The target is an Atu4866 domain-containing protein from Actinoplanes.

Target sequence: MRFHRHVDTTDLDAAGVPVGPWLSADGTVRLDIKTDGTYVGKVLGRKRPARGTYHLEDGVLTLDDDSGLHTPVTVRGDALEMAGHRLGRVAL

Starting nanobody, numbered sequentially: QVQLVESGGGLVQPGGSLRLSCVDSRSSSSDVTRNWYRQAPGKERELVAALFSSGLAMYADSVKGRFTISRDNAKNTVYLQMRDLKPEDTAVYYCNLFIFDDDEEDPWGQGTQVTVSS

Backbone model:
């Protein structure tokens, strides 16, 4: 779990939620984790973004898609692991 | 339906420069990542650069410090400025929009050939 001094709401929050945009190295998977408890995910070539809420429970982040699918996400430092994809944080 | 038009490719000597352009004549989406990909013969297509709507950019390690992605919003044009070109940069370069709007396809351009040859 990492904490940042307050700069804006796009940093990791105090609960360890990895807010902000994330992108796979090949550019085909993007995940935006938002401070309002929602997310948007997209796979290149798919017509519809995945949308939903997320929750953090017992140190496990789970994406709860509006379709009812639940996807666990592992936070590993500066990377996320989700459904066999490794995503890096997009930062200036 | 979005159509992409690439231009600016050509033949250049090692160490040379080119600027690729991609005009999106029909896109109005604001939540779009604008990408340049490349594909060399016999290789898989690879991401070269991505430009987020926020202005954040991502580059493949092989091109960092040599290539710059940018956009002119008034012209709906994304650019890839390539400097210090190497033979390994030889490929067809593709413009692509990664669109986050519902029921939009992620359009690709036709590609523009870049050849770096001594």
């Amino acid at each position: 779990m990492r904490f940042h001094r307050h700069v804006d709401t796009t940093d990791l929050d105090a609960a360890g939620v990895p807010v902000g945009p994330w992108l796979s190295a090949d550019g085909t998977v993007r995940l935006d984790i938002k401070t309002d408890g929602t997310y948007v995910g997209k796979v290149l070539g798919r017509k519809r973004p995945a949308r939903g809420t997320y929750h953090l429970e017992d140190g496990v982040l789970t994406l709860d898609d509006d379709s009812g699918l639940h996807t666990p996400v592992t936070v590993r430092g500066d990377a996320l692991e989700m459904a066999g994809h490794r995503l890096g944080r997009v930062a200036l | 339906q979005v159509q992409l038009v690439e231009s600016g490719g050509g033949l250049v000597q090692p160490g040379g420069s080119l600027r690729l352009s991609c005009v999106d004549s029909r896109s109005s989406s604001s939540d779009v990542t604008r990408n340049w990909y490349r594909q060399a013969p016999g290789k898989e297509r690879e991401l070269v650069a991505a430009l987020f709507s926020s202005g954040l950019a991502m580059y493949a390690d092989s091109v960092k410090g040599r290539f710059t992605i940018s956009r002119d919003n008034a012209k709906n044009t994304v650019y890839l400025q390539m400097r210090d070109l190497k033979p390994e940069d030889t490929a067809v370069y593709y413009c692509n929009l990664f669109i986050f709007d519902d029921d939009e396809e992620d359009p690709w351009g036709q590609g523009t050939q870049v050849t770096v040859s001594s």

Every structure here, and every gain or loss in binding, is a computed estimate rather than a measurement.

## Step 1: Positions 100, 105 and 106

The binder's CDR3 takes leucine in place of Phe100, aspartate in place of Glu105 and glutamate in place of Asp106. Phe100 rests on target Arg30, Val40 and Lys42, while the two acids form salt bridges with target Lys47 and Lys42, respectively.

Predicted binding deteriorates, so the starting design remains the incumbent. No reliable complex emerges, and the loss cannot be assigned to one replacement.

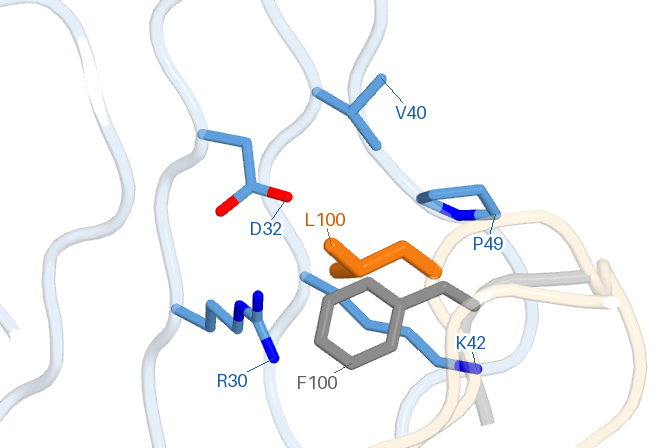
Leucine in place of Phe100 near target Arg30, Val40 and Lys42, with the old side chain gray, the new one orange and target residues blue. Only one of the repeated predictions is pictured each time, with dashes for its possible hydrogen bonds; the discussion ignores those that don't recur across predictions.

## Step 2: Positions 98 and 104

CDR3 receives isoleucine in place of Phe98 and leucine in place of Glu104. Phe98 lies against target Thr28, Arg30, Lys42, Val43 and Leu44; Glu104 only grazes target Arg46 and Lys47.

This sequence is predicted to bind more loosely and is dropped. Its placement is uncertain. Branched isoleucine may fit poorly, but either replacement could be responsible.

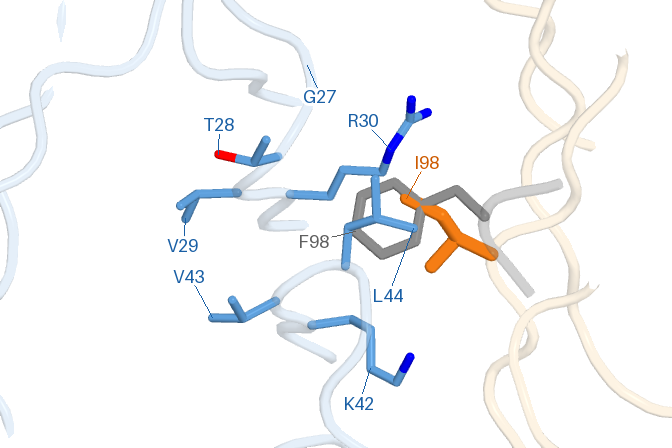
Isoleucine in place of Phe98 near target Thr28, Arg30, Lys42 and Leu44.

## Step 3: Position 100

The binder takes glutamate in place of Phe100, the ring against target Arg30, Val40 and Lys42.

With glutamate, it appears in the model to bind less tightly, and Phe100 stays. No dependable pose is found. Despite the nearby positive charges, this site probably favors a broad ring covering the valine and the hydrocarbon stems of arginine and lysine.

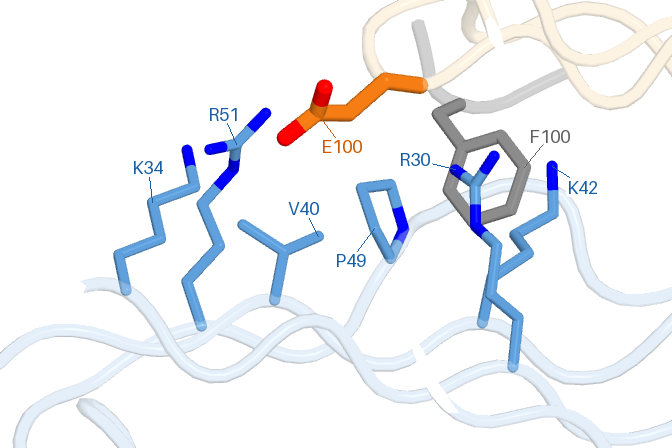
Glutamate in place of Phe100 near target Arg30, Val40 and Lys42.

## Step 4: Position 98

Next comes methionine in place of Phe98, which touches target Thr28, Arg30 and Lys42 through Leu44.

Compared with the incumbent, this produces tighter predicted binding and is kept. Methionine retains those contacts except Val43, and binder Phe52 gains target Pro21, although binder Asp31 now sits near the like-charged target Asp32. A flexible, unbranched chain may settle here more easily than a ring.

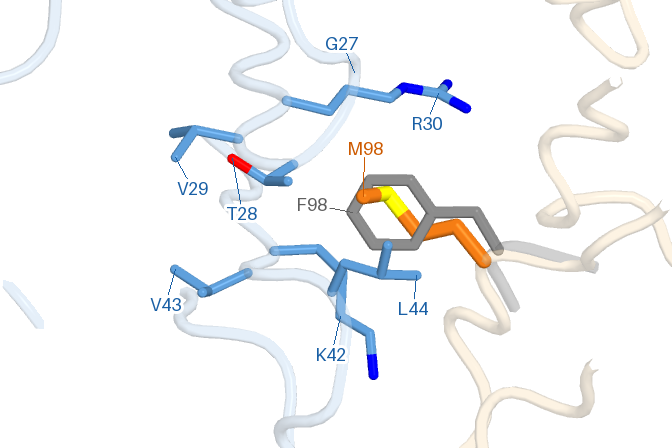
Methionine in place of Phe98 near target Thr28, Arg30, Lys42 and Leu44.

## Step 5: Positions 58 and 101

This step puts tyrosine in place of Met58 in CDR2 and glutamate in place of Asp101 in CDR3. Met58 contacts target Leu23; Asp101 brushes target Lys47 and Pro49.

Predicted binding improves, and both enter the incumbent. Each keeps the same partners, while binder Phe100 loses a backbone hydrogen bond to target Arg51. Tyrosine may cover Leu23 better, but this step cannot separate the two effects.

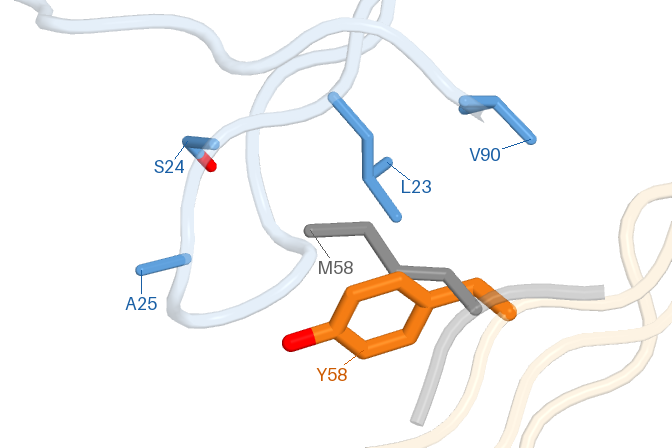
Tyrosine in place of Met58 near target Leu23, Ala25 and Val90.

## Step 6: Position 101

The binder receives tryptophan in place of Glu101, which skims target Lys47 and Pro49.

The resulting sequence is expected to bind more loosely, so glutamate stays. Tryptophan only grazes those residues and target Arg51. It likely buries little surface while removing a negative charge beside a basic loop.

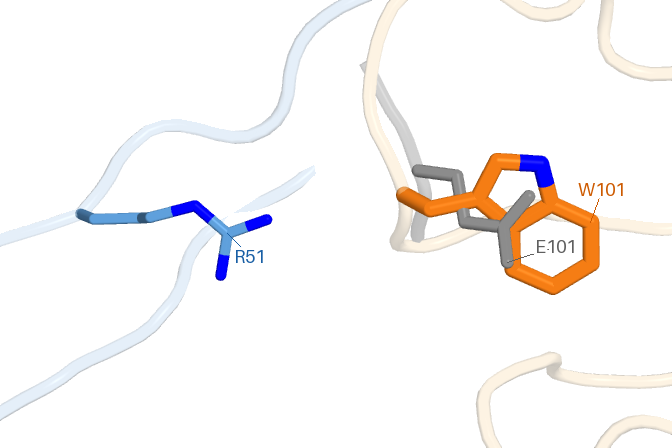
Tryptophan in place of Glu101 near target Arg51.

## Step 7: Position 96

The replacement is isoleucine in place of Asn96, which sits at the base of CDR3 against target Leu44.

The binder now appears, by prediction, to hold less tightly, and Asn96 is retained. Isoleucine still touches Leu44, but framework Trp108 loses that contact and framework Leu47 leaves target Asp26. The branched side chain may disturb the surrounding fit.

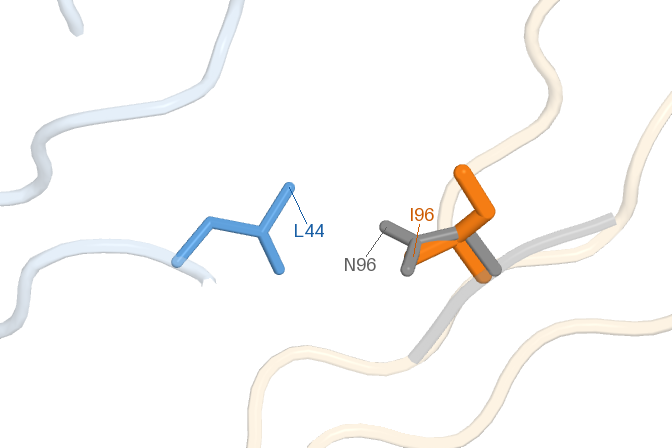
Isoleucine in place of Asn96 near target Leu44.

## Step 8: Positions 29, 33 and 57

CDR1 takes phenylalanine in place of Ser29 and asparagine in place of Thr33, and CDR2 takes threonine in place of Ala57. Ser29 has no lasting target contact, Thr33 hydrogen-bonds to target Arg30, and Ala57 brushes target Val90 and Ala91.

Against the incumbent, these produce tighter computed binding, and all are carried forward. Their contacts stay much the same, while binder Phe52 loses target Pro21 and Met98 loses target Arg30. The contacts do not explain the gain.

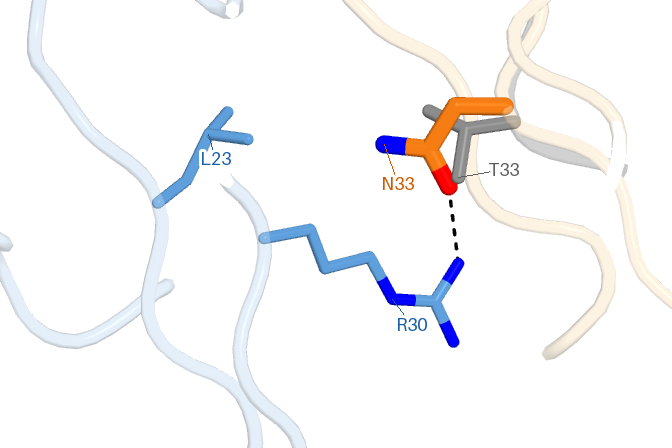
Asparagine in place of Thr33 near target Leu23 and Arg30.

## Step 9: Position 52

CDR2 receives aspartate in place of Phe52, which covers target Leu23, Arg30 and Val90.

Predicted binding deteriorates sharply, and the incumbent stands. Aspartate forms a salt bridge with Arg30, but binder Asp31 loses its own, and the Leu23 and Val90 contacts vanish. The binder apparently gives up hydrophobic packing merely to exchange one bridge for another.

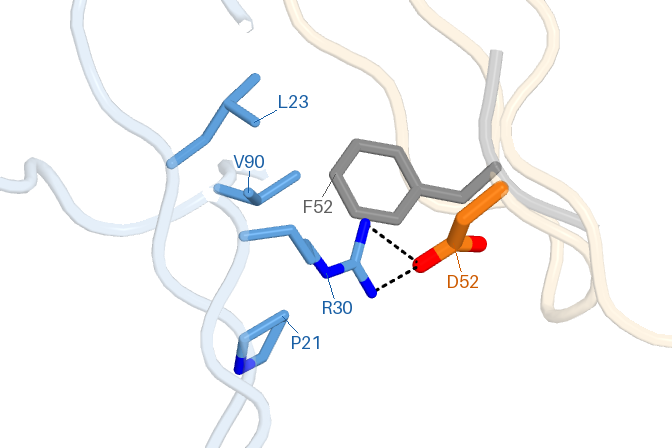
Aspartate in place of Phe52 near target Leu23, Arg30 and Val90.

## Step 10: Positions 31, 56 and 105

The binder takes leucine in place of Asp31, glycine in place of Leu56 and glutamine in place of Glu105. The acids pair with target Arg30 and Lys47, respectively, and Leu56 meets target Val90 and Leu92.

This sequence is predicted to bind far more loosely and is discarded. It cannot be positioned reliably. Removing charges and a hydrophobic side chain together may be too costly, though their shares are unknown.

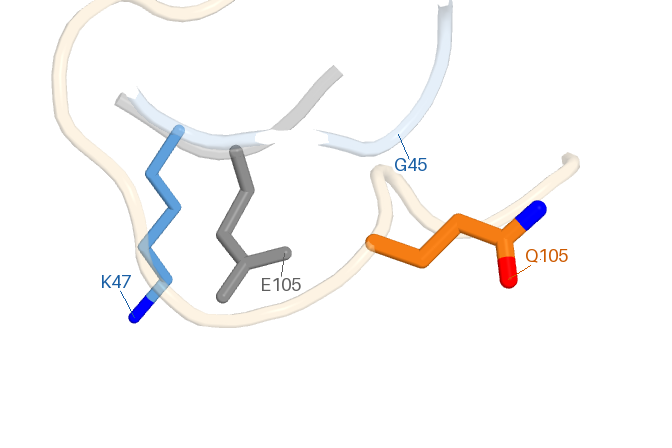
Glutamine in place of Glu105 near target Gly45 and Lys47, with the variant laid onto the earlier design's pose.

## Step 11: Position 101

This step puts aspartate in place of Glu101, restoring the starting residue. The glutamate lightly touches target Lys47 and Pro49.

With aspartate, the binder appears in the model to bind more tightly, and it becomes the incumbent. Asp101 only grazes Lys47, and binder Tyr37 loses a hydrogen bond to target Gly27, so contacts offer no explanation. The result hints that Tyr58 drove the gain in step 5.

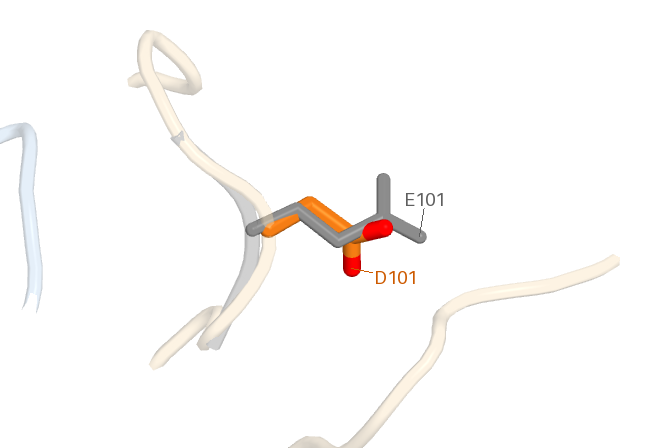
Aspartate in place of Glu101, with no target residue close enough to draw.

## Step 12: Position 31

CDR1 takes tyrosine in place of Asp31, which pairs with target Arg30 but lies close to target Asp32.

Relative to the incumbent, this produces looser predicted binding and is not kept. Tyrosine hydrogen-bonds to Asp32 and touches target Val40. However, the salt bridge goes, and binder Tyr37 and Leu47 release target Asp26. These losses probably outweigh the relief from charge repulsion.

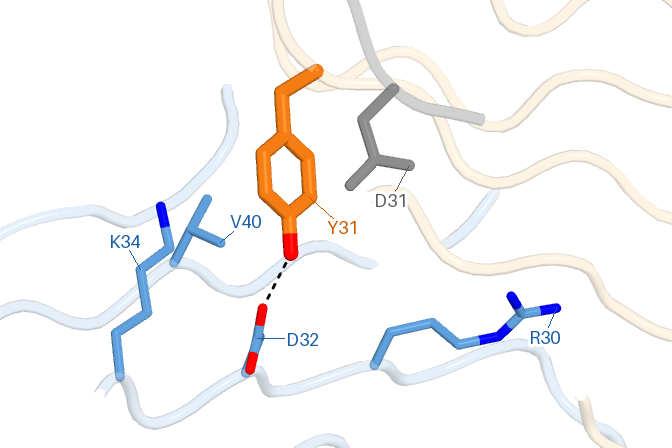
Tyrosine in place of Asp31 near target Arg30, Asp32 and Val40.

## Step 13: Positions 31 and 100

The binder receives leucine in place of Asp31 and isoleucine in place of Phe100. Both old residues engage target Arg30, and Phe100 also contacts target Val40, Lys42, Pro49 and Arg51.

Predicted binding deteriorates greatly, leaving the incumbent unchanged. No trustworthy arrangement emerges. Both positions have already fared poorly when changed alone, so both replacements may contribute.

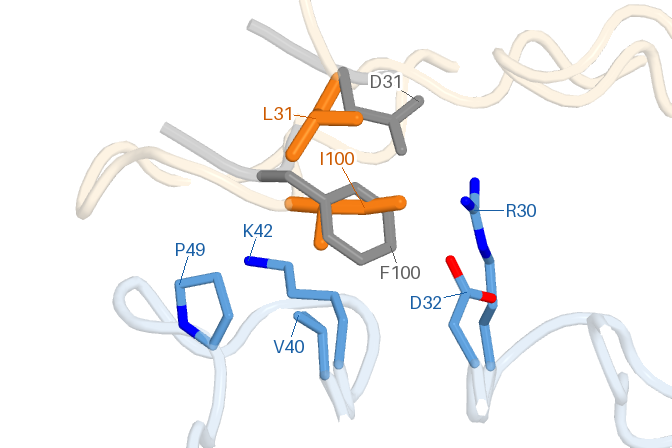
Isoleucine in place of Phe100 and leucine in place of Asp31 near target Arg30, Asp32 and Val40, laid onto the earlier design's pose.

## Step 14: Position 33

CDR1 takes serine in place of Asn33, a hydrogen-bond partner of target Arg30.

This sequence is expected to bind much more loosely, so asparagine stays. Serine scarcely reaches Arg30, and binder contacts with target Asp26, Leu44 and Val90 loosen. Since threonine and asparagine both make the bond, serine may be too small or mobile to hold it.

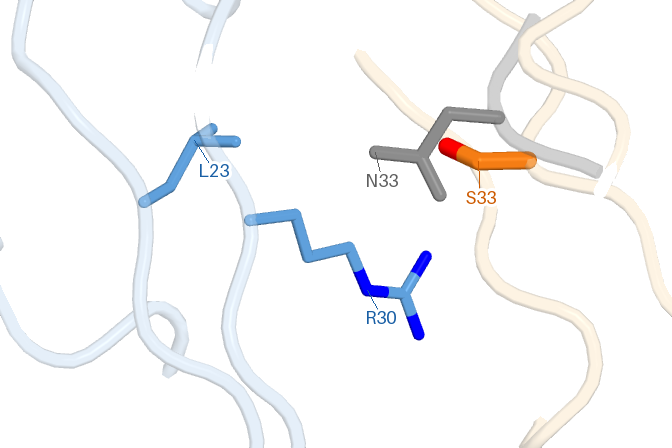
Serine in place of Asn33 near target Leu23 and Arg30.

## Step 15: Positions 96 and 106

CDR3 receives histidine in place of Asn96 and glutamine in place of Asp106. Both old residues touch target Leu44, and Asp106 also pairs with target Lys42 and hydrogen-bonds to the Gly45 backbone.

With these, the binder appears, by prediction, to bind far less tightly, and neither is kept. The pose is unresolved. Lost charge at 106 or crowding at 96 could be the cause.

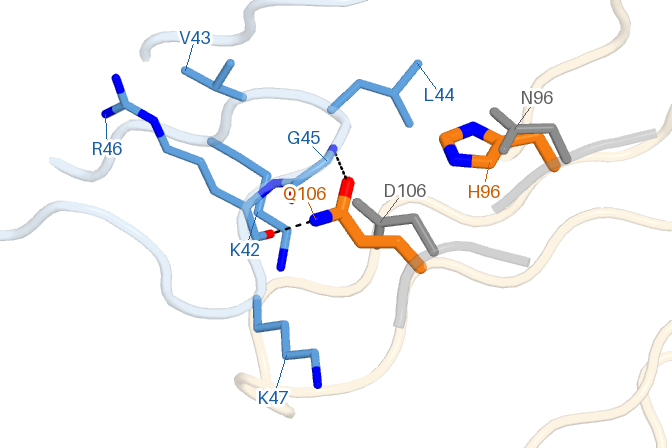
Glutamine in place of Asp106 and histidine in place of Asn96 near target Lys42, Leu44 and Gly45.

## Step 16: Position 102

The binder takes glycine in place of Asp102, which rests against target Arg48 and forms a salt bridge with target Arg51.

Compared with the incumbent, this produces looser computed binding and is dropped. Glycine only brushes target Lys47 and Pro49, and neighboring Asp103 loses its backbone hydrogen bond to Lys47. The missing bridge and added flexibility likely unsettle the loop.

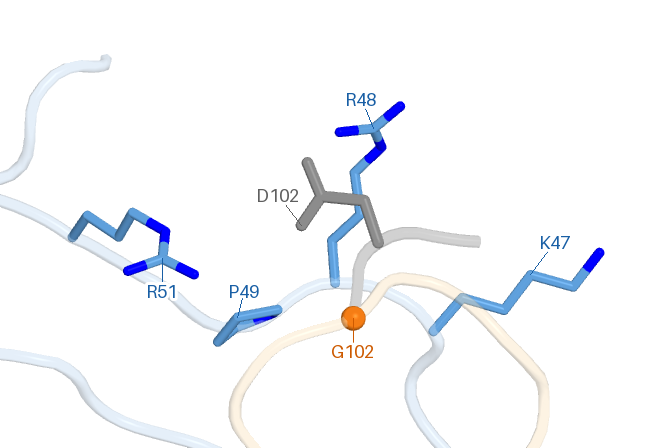
Glycine in place of Asp102 near target Lys47, Arg48 and Arg51.

## What the predictions favor

The best design is the incumbent from step 11, carrying Phe29, Asn33, Thr57, Tyr58 and Met98. Its modelled interface is confident, and its predicted binding is far better than the starting design's.

Final sequence: QVQLVESGGGLVQPGGSLRLSCVDSRSSFSDVNRNWYRQAPGKERELVAALFSSGLTYYADSVKGRFTISRDNAKNTVYLQMRDLKPEDTAVYYCNLMIFDDDEEDPWGQGTQVTVSS

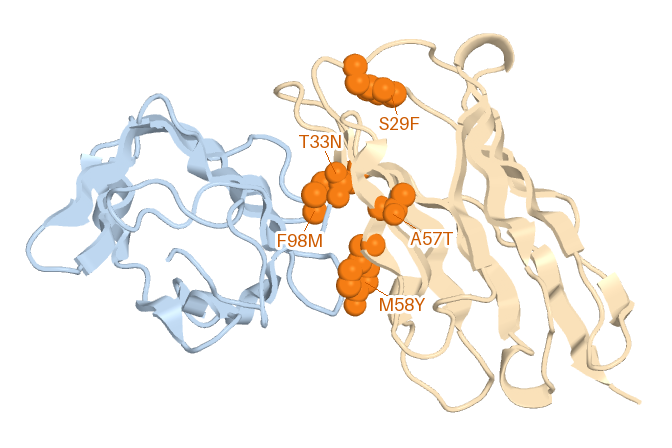
The final complex, with the target pale blue, the binder pale orange and side chains that differ from the start as orange spheres.

The predictions favor surrounding target Arg30 with an acid at binder position 31, a hydrogen-bonding asparagine at 33, and aromatic rings at 52 and 100. Binder Phe52, Leu56 and Tyr58 cover the hydrophobic patch around target Leu23 and Val90. Flexible methionine at 98 and compact asparagine at 96 suit target Leu44, while framework Tyr37 and Leu47 hold target Asp26.

The target's basic stretch from Lys42 to Arg51 appears to want an acidic CDR3, with Asp102, Asp103 and Asp106 forming salt bridges, though only Asp102 is tested alone. The predictions argue against trading interface rings for acids, removing the charges at 31 and 102, shrinking 33 to serine, or adding hydrophobic bulk at 96 or 101.